Side-chain swaps in a minibinder against a bacterial SH3 domain-containing protein

The starting design is a 71-residue minibinder with a proline-rich leading loop and two helices, modelled against an SH3 domain-containing protein from Gammaproteobacteria. All structures and outcomes here come from computer prediction, and none has been confirmed by experiment.

Target: MKYIVTEQHRSEYPEPISFSKGAVLAIGERYEGKEGWDNWYFCTTPGHAGGWVPGQVIERLPGEGGRALEDYCARELDVDPGELLEGGRQLNGWVWCHKGDLAGWVPLAVVRKQD

Starting binder: PPPPGRRRRGAADDEERRERQRRALIGLLIYLLTSDFPRELRKSNDPEEAERIARKYASEIEQILEMLAAL

Co-folded model of the target and the binder:
């Protein structure tokens, strides 16, 4: 799917959370912002201070423990208006995009589908 | 992902979060040892698979213990 960027986006995470399938997770609070970014949980994994993780990639275990159902990386893609992106998977108001050799999450609100 | 500044913060909130996380990790450890690991081990059909499963759970237990020690 082709997208064109309509608004600037810059990542606010110098070290995005990342883990492999099967990693153990401590599952924290659910995101409750107004952006329509539903189903994000603040998780901790060994060696990382924490980050927001889409609920689709988490197997919830008893209590507040969890296990990764798949590899996940929270890296975001920096984009400017007018750029053309190749978009793929969408999760909870974000889309995984490629811009040349670079890839990362971009908010759906800052792109539009190119007809 | 949502920005880092969207997480609520405060000294009392931080200590409460650490306590919840500690309890969650202990609960996860108990679940793995008493339910998850035995169930996965019973699915094995030969000793090589059973050993691989046991090594996987040992690695996961070590990771949980490291997270607990860092709190």
């Amino acid at each position: 799917m082709k997208y064109i960027v309509t608004e600037q986006h810059r990542s606010e995470y110098p070290e995005p959370i990342s883990f492999s399938k099967g990693a153990v997770l401590a599952i924290g609070e659910r995101y409750e912002g107004k952006e329509g970014w539903d189903n994000w949980y603040f998780c901790t994994t060994p060696g990382h201070a924490g980050g927001w993780v889409p609920g689709q990639v988490i197997e919830r275990l008893p209590g507040e423990g969890g296990r990764a159902l798949e590899d996940y990386c929270a890296r975001e893609l920096d984009v400017d208006p007018g750029e053309l992106l190749e978009g793929g998977r969408q999760l909870n108001g974000w889309v995984w995009c490629h811009k040349g050799d670079l890839a990362g999450w971009v908010p759906l609100a800052v792109v539009r589908k190119q007809d | 992902p949502p920005p880092p500044g969207r997480r609520r913060r405060g000294a009392a909130d931080d200590e409460e979060r650490r306590e919840r996380q500690r309890r969650a990790l202990i609960g996860l450890l108990i679940y793995l040892l008493t339910s998850d690991f035995p169930r996965e081990l019973r699915k094995s059909n030969d000793p090589e698979e059973a050993e691989r499963i046991a090594r996987k759970y040992a690695s996961e237990i070590e990771q949980i213990l490291e997270m607990l020690a860092a709190l």

The binder's Pro1 and Pro2 sit among target aromatics, including Trp40, Trp52 and Trp94. Its helices lie across the target's strands around Val24, Ala26 and Thr44. Binder Arg7 and Arg17 form salt bridges with target Glu29, and binder Asp36 and Glu60 with target Arg67. Each design is built on the reference, the best so far, and compared with it.

The first design swaps binder Pro3 to His and Pro4 to Asp. These loop prolines touch target Trp37 and target Glu12 and Tyr13, respectively. The variant is predicted to bind more tightly and becomes the reference. His3 packs against target Glu12, Glu76 and Trp94 and hydrogen bonds to Glu76, while Asp4 only grazes the surface. Histidine can donate a hydrogen bond where proline cannot, which may help, but the swaps' contributions cannot be separated.

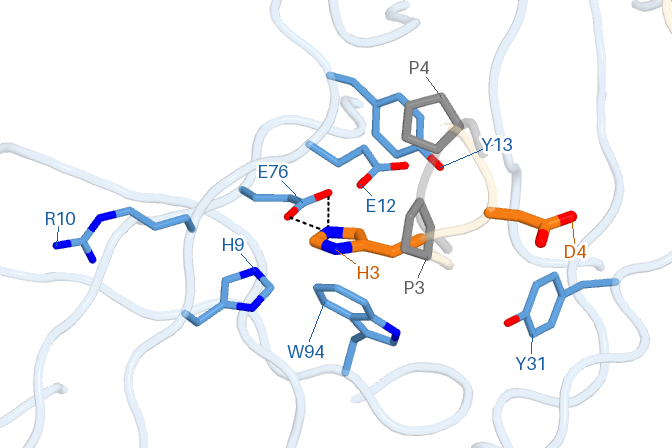
Pro3 to His and Pro4 to Asp near target Glu12, Glu76 and Trp94, with old side chains gray, new ones orange and target residues blue. Only one of the repeated predictions is pictured each time, with dashes for its possible hydrogen bonds; the description keeps to bonds found in a majority of the models.

Next come binder His3 to Ile, at the contact with target Glu76, and Leu28 to Tyr, where helix 1 touches target Gly65. With both introduced, we expect much looser binding. No reliable pose emerges, so the lost hydrogen-bonding group and the bulkier ring both remain suspects.

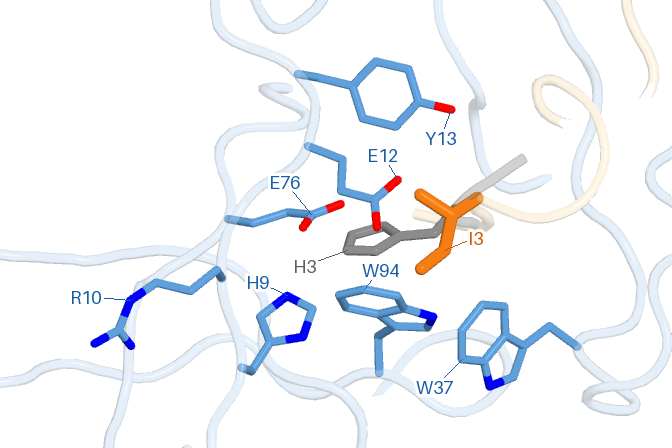
His3 to Ile near target Glu12, Glu76 and Trp94.

Binder Met67, on helix 2, rests on target Thr44, Thr45 and Pro46. The complex with Met67 to Leu is predicted to hold less tightly than the reference. Leucine touches the same residues, so its contacts do not explain the drop, though helix 1 loses packing on target Ala26 and Gly28.

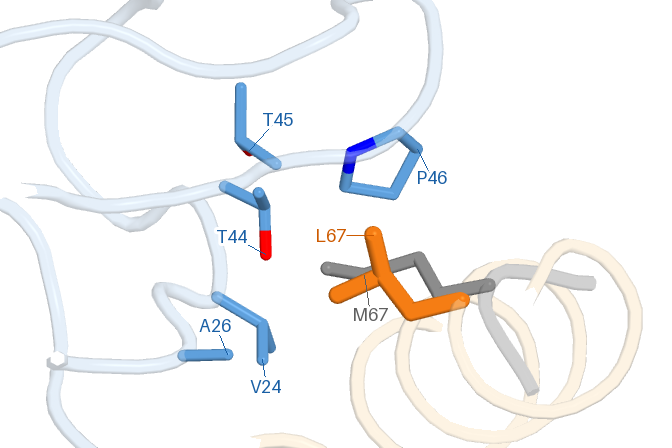
Met67 to Leu beside target Thr44, Thr45 and Pro46.

Binder Tyr31, on helix 1, covers target Leu61 and Pro62. Versus the reference, Tyr31 to Val is predicted to be the weaker binder. Valine reaches only Pro62, the pose shifts, and binder Arg17 loses its salt bridge to target Glu29. A short side chain probably cannot span this nonpolar patch.

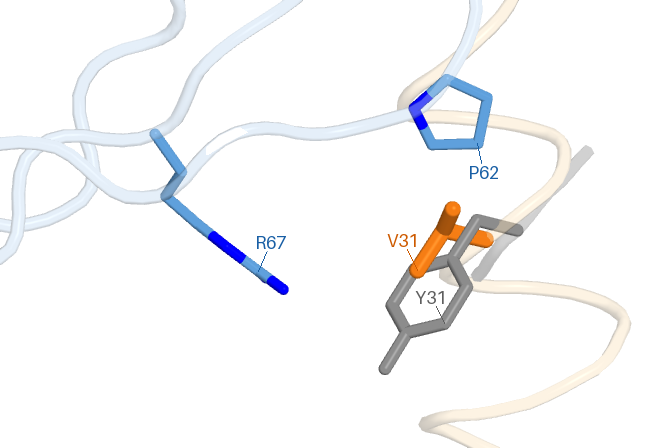
Tyr31 to Val near target Pro62 and Arg67, with the old binder laid onto the new pose.

Binder Met67 to Tyr revisits the contact with target Thr44 through Pro46. Checked in silico, it looks like a downgrade. The model cannot place this variant with confidence; a rigid ring may fit less easily than flexible methionine.

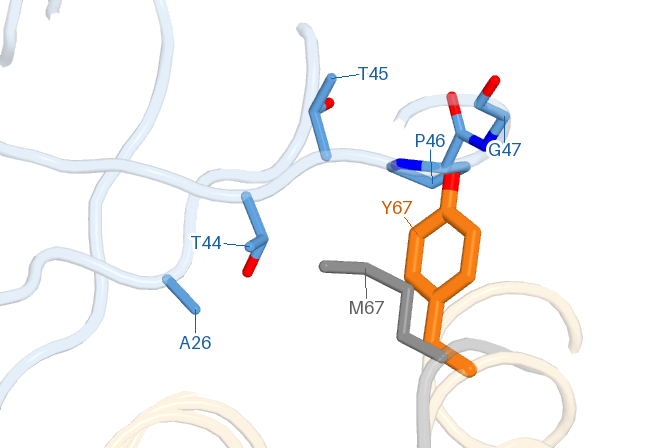
Met67 to Tyr near target Thr44, Thr45 and Pro46, laid onto the earlier pose.

Binder Leu28 to Ser changes the residue lying against target Gly65. My read of the prediction is a large loss in affinity. Again there is no dependable pose. Since this swap stands alone, it suggests that leucine's nonpolar bulk matters here.

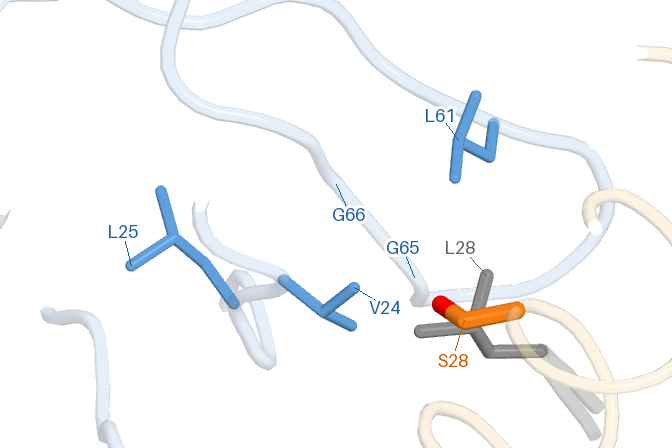
Leu28 to Ser near target Val24, Leu61 and Gly65.

The next design combines binder Glu60 to Gln and Met67 to Ile. Glu60 touches target Val24 and pairs with Arg67, while Met67 lies on target Thr44 through Pro46. The variant is predicted to bind about as tightly as the reference, which stays. The pose shifts, bringing Gln60 onto target Pro46 and Ile67 onto target Gly47, His48 and Ala49. New contacts may offset the lost ones.

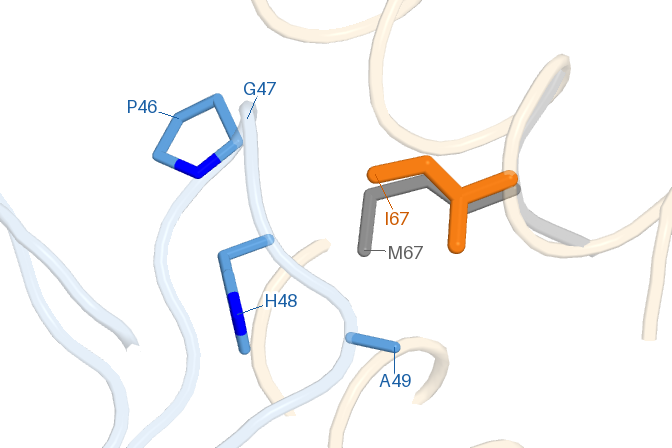
Met67 to Ile near target Gly47, His48 and Ala49, with the old binder laid onto the new pose.

Binder Gln21, on helix 1, touches target Thr44. If we introduce Gln21 to Leu, the model shows much tighter binding, and this becomes the reference. Leucine packs across target Ala26, Gly28, Phe42 and Thr44. Glycine and alanine leave room beside the phenylalanine ring, and a hydrophobic side chain probably fills it better than a polar amide.

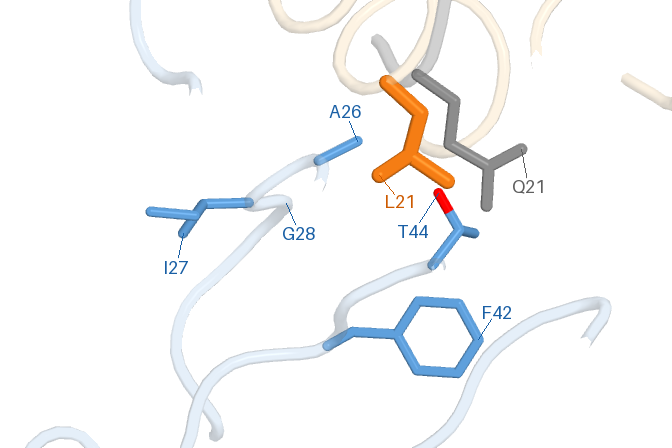
Gln21 to Leu among target Ala26, Gly28, Phe42 and Thr44.

Binder Arg17, on helix 1, lies on target Phe42 and forms a salt bridge with Glu29. The complex with Arg17 to Lys is computed to be much weaker. Lysine touches target Thr44 instead, and binder Leu21 loses its contact with Phe42. Charge alone seems insufficient; arginine's longer reach and flat guanidinium group may let it serve both partners.

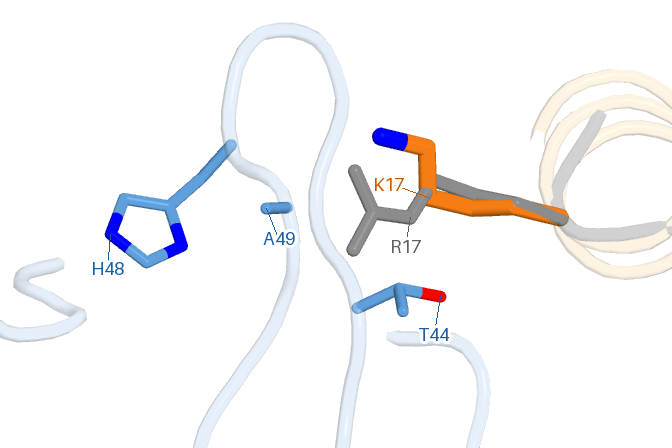
Arg17 to Lys near target Thr44, His48 and Ala49, with the old binder laid onto the new pose.

Binder Tyr31 to His changes the ring over target Leu61 and Pro62. Versus the reference, this is predicted to be a far weaker binder. Histidine keeps both contacts, but binder Arg17 loses target Glu29 and Phe42. As with valine, a smaller side chain may seat the helix differently, although local contacts alone do not account for the loss.

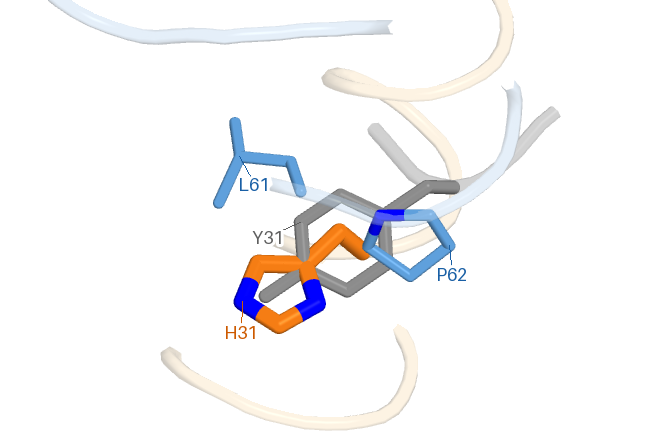
Tyr31 to His beside target Leu61 and Pro62.

Binder Asp36, on helix 1, forms a salt bridge with target Arg67. Checked in silico, Asp36 to Glu looks like an upgrade, and it becomes the reference. The pairing is unchanged. An extra methylene may allow better geometry, but the contacts show no clear cause.

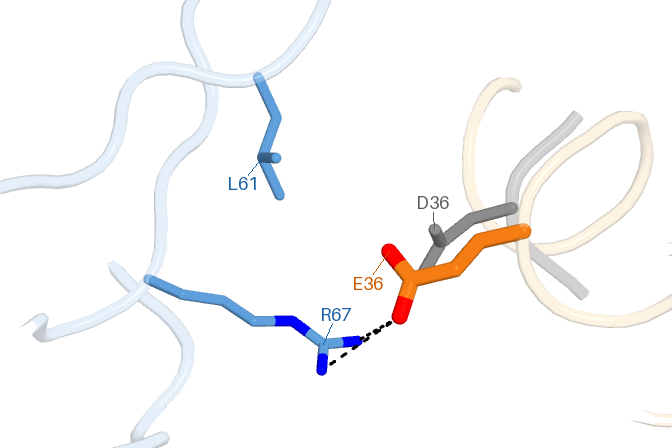
Asp36 to Glu near target Leu61 and Arg67.

Binder Leu28 to Ala comes with Glu60 to Asn. Both old residues now touch target Val24, with Leu28 also on target Gly65 and Glu60 paired with target Arg67. I read the prediction as a loss in affinity. Ala28 keeps only Val24, Asn60 makes no lasting contact, and the pose shifts, breaking the salt bridges from binder Arg9 and Arg17 to target Glu29. Either shortening could be responsible.

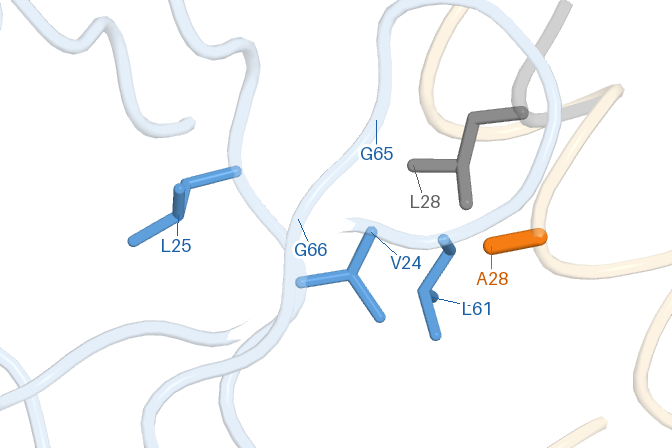
Leu28 to Ala near target Val24, Leu61 and Gly65.

Binder Ala70, near the end of helix 2, has no stable contact with the target. The Ala70 to Glu variant is predicted to bind about as tightly, and the reference stays. Glutamate finds no partner either, which likely explains the indifference.

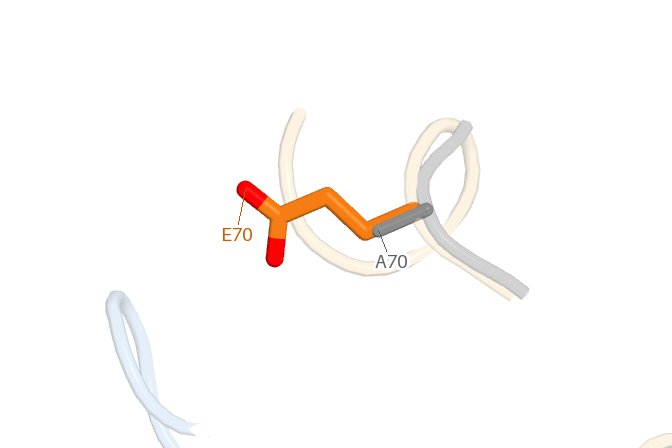
Ala70 to Glu, with no target residue close enough to draw.

Next are binder Asp4 to Lys and Leu28 to Thr. In the current reference, Asp4 hydrogen bonds to target Trp52 despite sitting near the like-charged Glu12, and Leu28 touches target Val24 and Gly65. With both swaps, we expect much looser binding. Lys4 only brushes target Glu12 and Tyr13, and Thr28 trades Gly65 for target Leu61. Lysine gains no salt bridge to replace the hydrogen bond, but the smaller residue at 28 could equally be the cause.

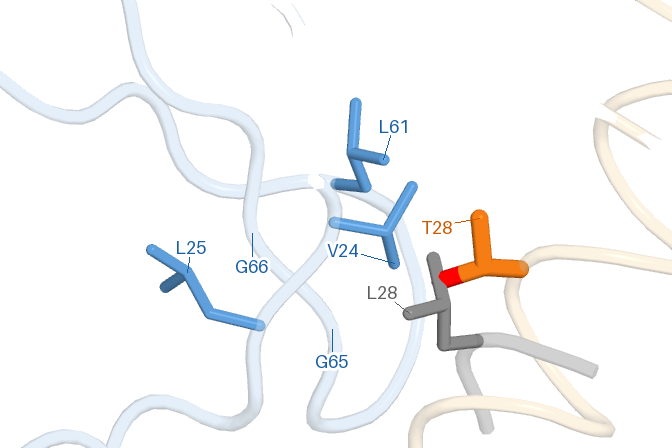
Leu28 to Thr near target Val24, Leu61 and Gly65.

Binder His3 to Arg is paired with Met67 to Ile, altering the contacts with target Glu76 and Trp94 and with target Thr44 through Pro46. This complex is predicted to hold far less tightly. Arg3 leaves Glu76 and Trp94 to hydrogen bond with target His9 and the Arg10 backbone, while Ile67 loses Thr44. Isoleucine appeared earlier without a net cost, hinting at position 3, but that design also had another swap.

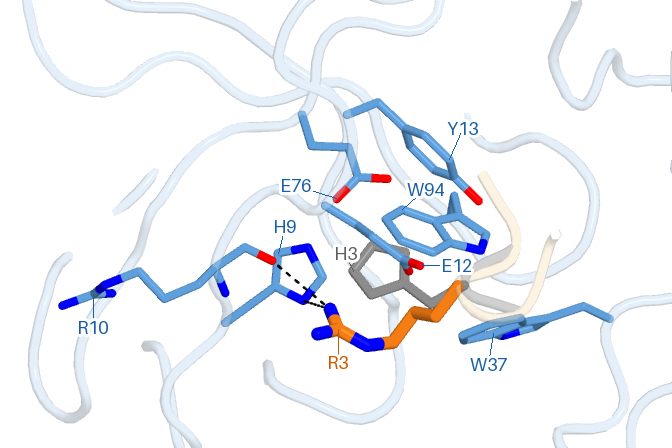
His3 to Arg near target His9, Arg10, Glu76 and Trp94.

Binder Arg17 to Trp returns to the contact with target Glu29 and Phe42. Versus the reference, it is predicted to be a much weaker binder. Tryptophan spreads over target Ala26 through Gly28, Phe42 and Thr44, but its salt bridge is gone, as is that of binder Arg9. Broader packing apparently cannot replace the pairing with Glu29.

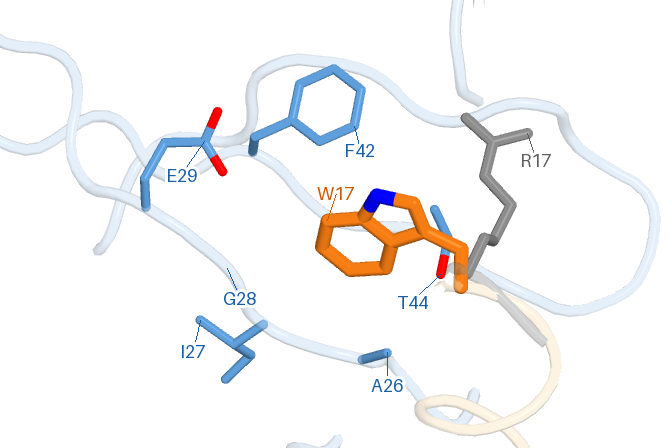
Arg17 to Trp near target Ala26, Glu29 and Phe42, with the old binder laid onto the new pose.

Binder Arg17 to Phe puts a smaller ring at that same site. In silico, it looks like a large downgrade. Phenylalanine packs on target Phe42 and Thr44, and binder Arg6 takes over from Arg9 at target Glu29. Lysine, tryptophan and phenylalanine all miss Glu29, suggesting that the bridge from position 17 itself matters.

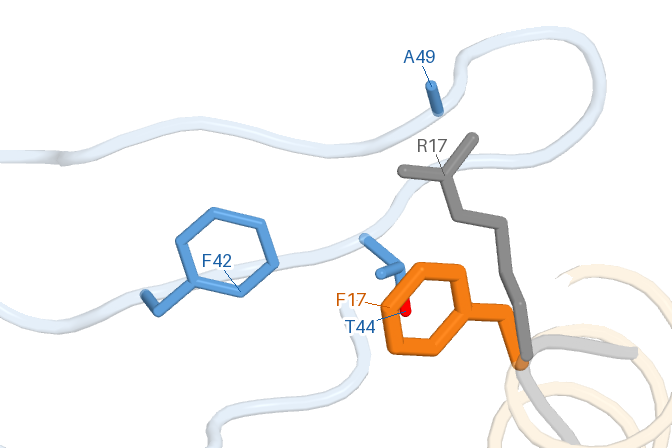
Arg17 to Phe near target Phe42, Thr44 and Ala49, with the old binder laid onto the new pose.

Binder Ala24, on helix 1, touches target Ala26 and Glu64. My read of the model for Ala24 to Ser is a gain in affinity, and the swap is kept. Serine packs on target Ala26 and Ile27 and hydrogen bonds to the backbone of Ile27 and Glu64. Its hydroxyl probably satisfies exposed main-chain groups while adding little bulk.

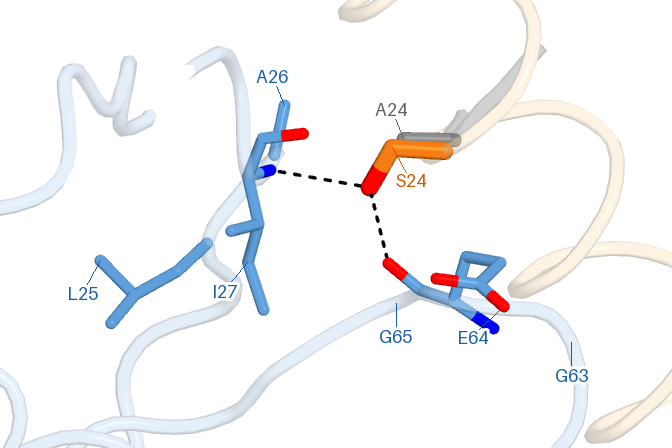
Ala24 to Ser near target Ala26, Ile27 and Glu64.

The best design overall carries Pro3 to His, Pro4 to Asp, Gln21 to Leu, Ala24 to Ser and Asp36 to Glu. It has a confidently modelled interface and is predicted to bind far more tightly than the start.

Final binder: PPHDGRRRRGAADDEERRERLRRSLIGLLIYLLTSEFPRELRKSNDPEEAERIARKYASEIEQILEMLAAL

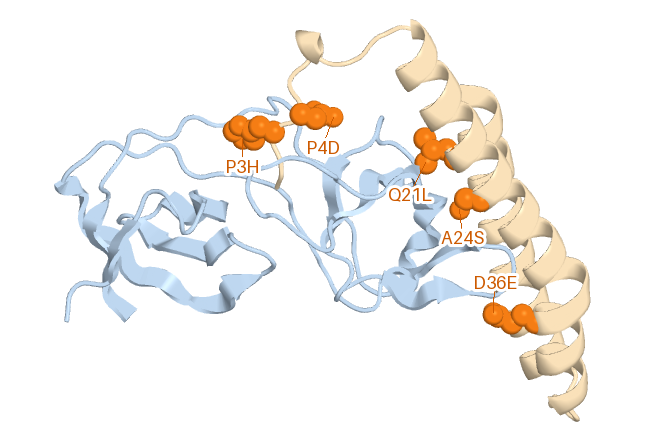
The final complex, with the target pale blue, the binder pale orange and side chains that differ from the start as orange spheres.

The predictions favor a binder whose helix 1 matches the target's mixed surface: arginine at 17 for target Glu29 and Phe42, leucine at 21 for the patch around target Ala26 and Phe42, and serine at 24 for the target's backbone. They also favor leucine at 28 against target Val24 and Gly65, tyrosine at 31 over target Leu61 and Pro62, and glutamate at 36 for target Arg67. In the loop, Pro1 and Pro2 occupy the target's aromatic cluster but were never varied, and His3 and Asp4 are favored as a pair, hydrogen bonding to target Glu76 and Trp52. On helix 2, methionine at 67 suits target Thr44 through Pro46, while position 70 appears tolerant. The predictions argue against lysine or aromatics at 17, smaller residues at 28 or 31, and leucine or tyrosine at 67.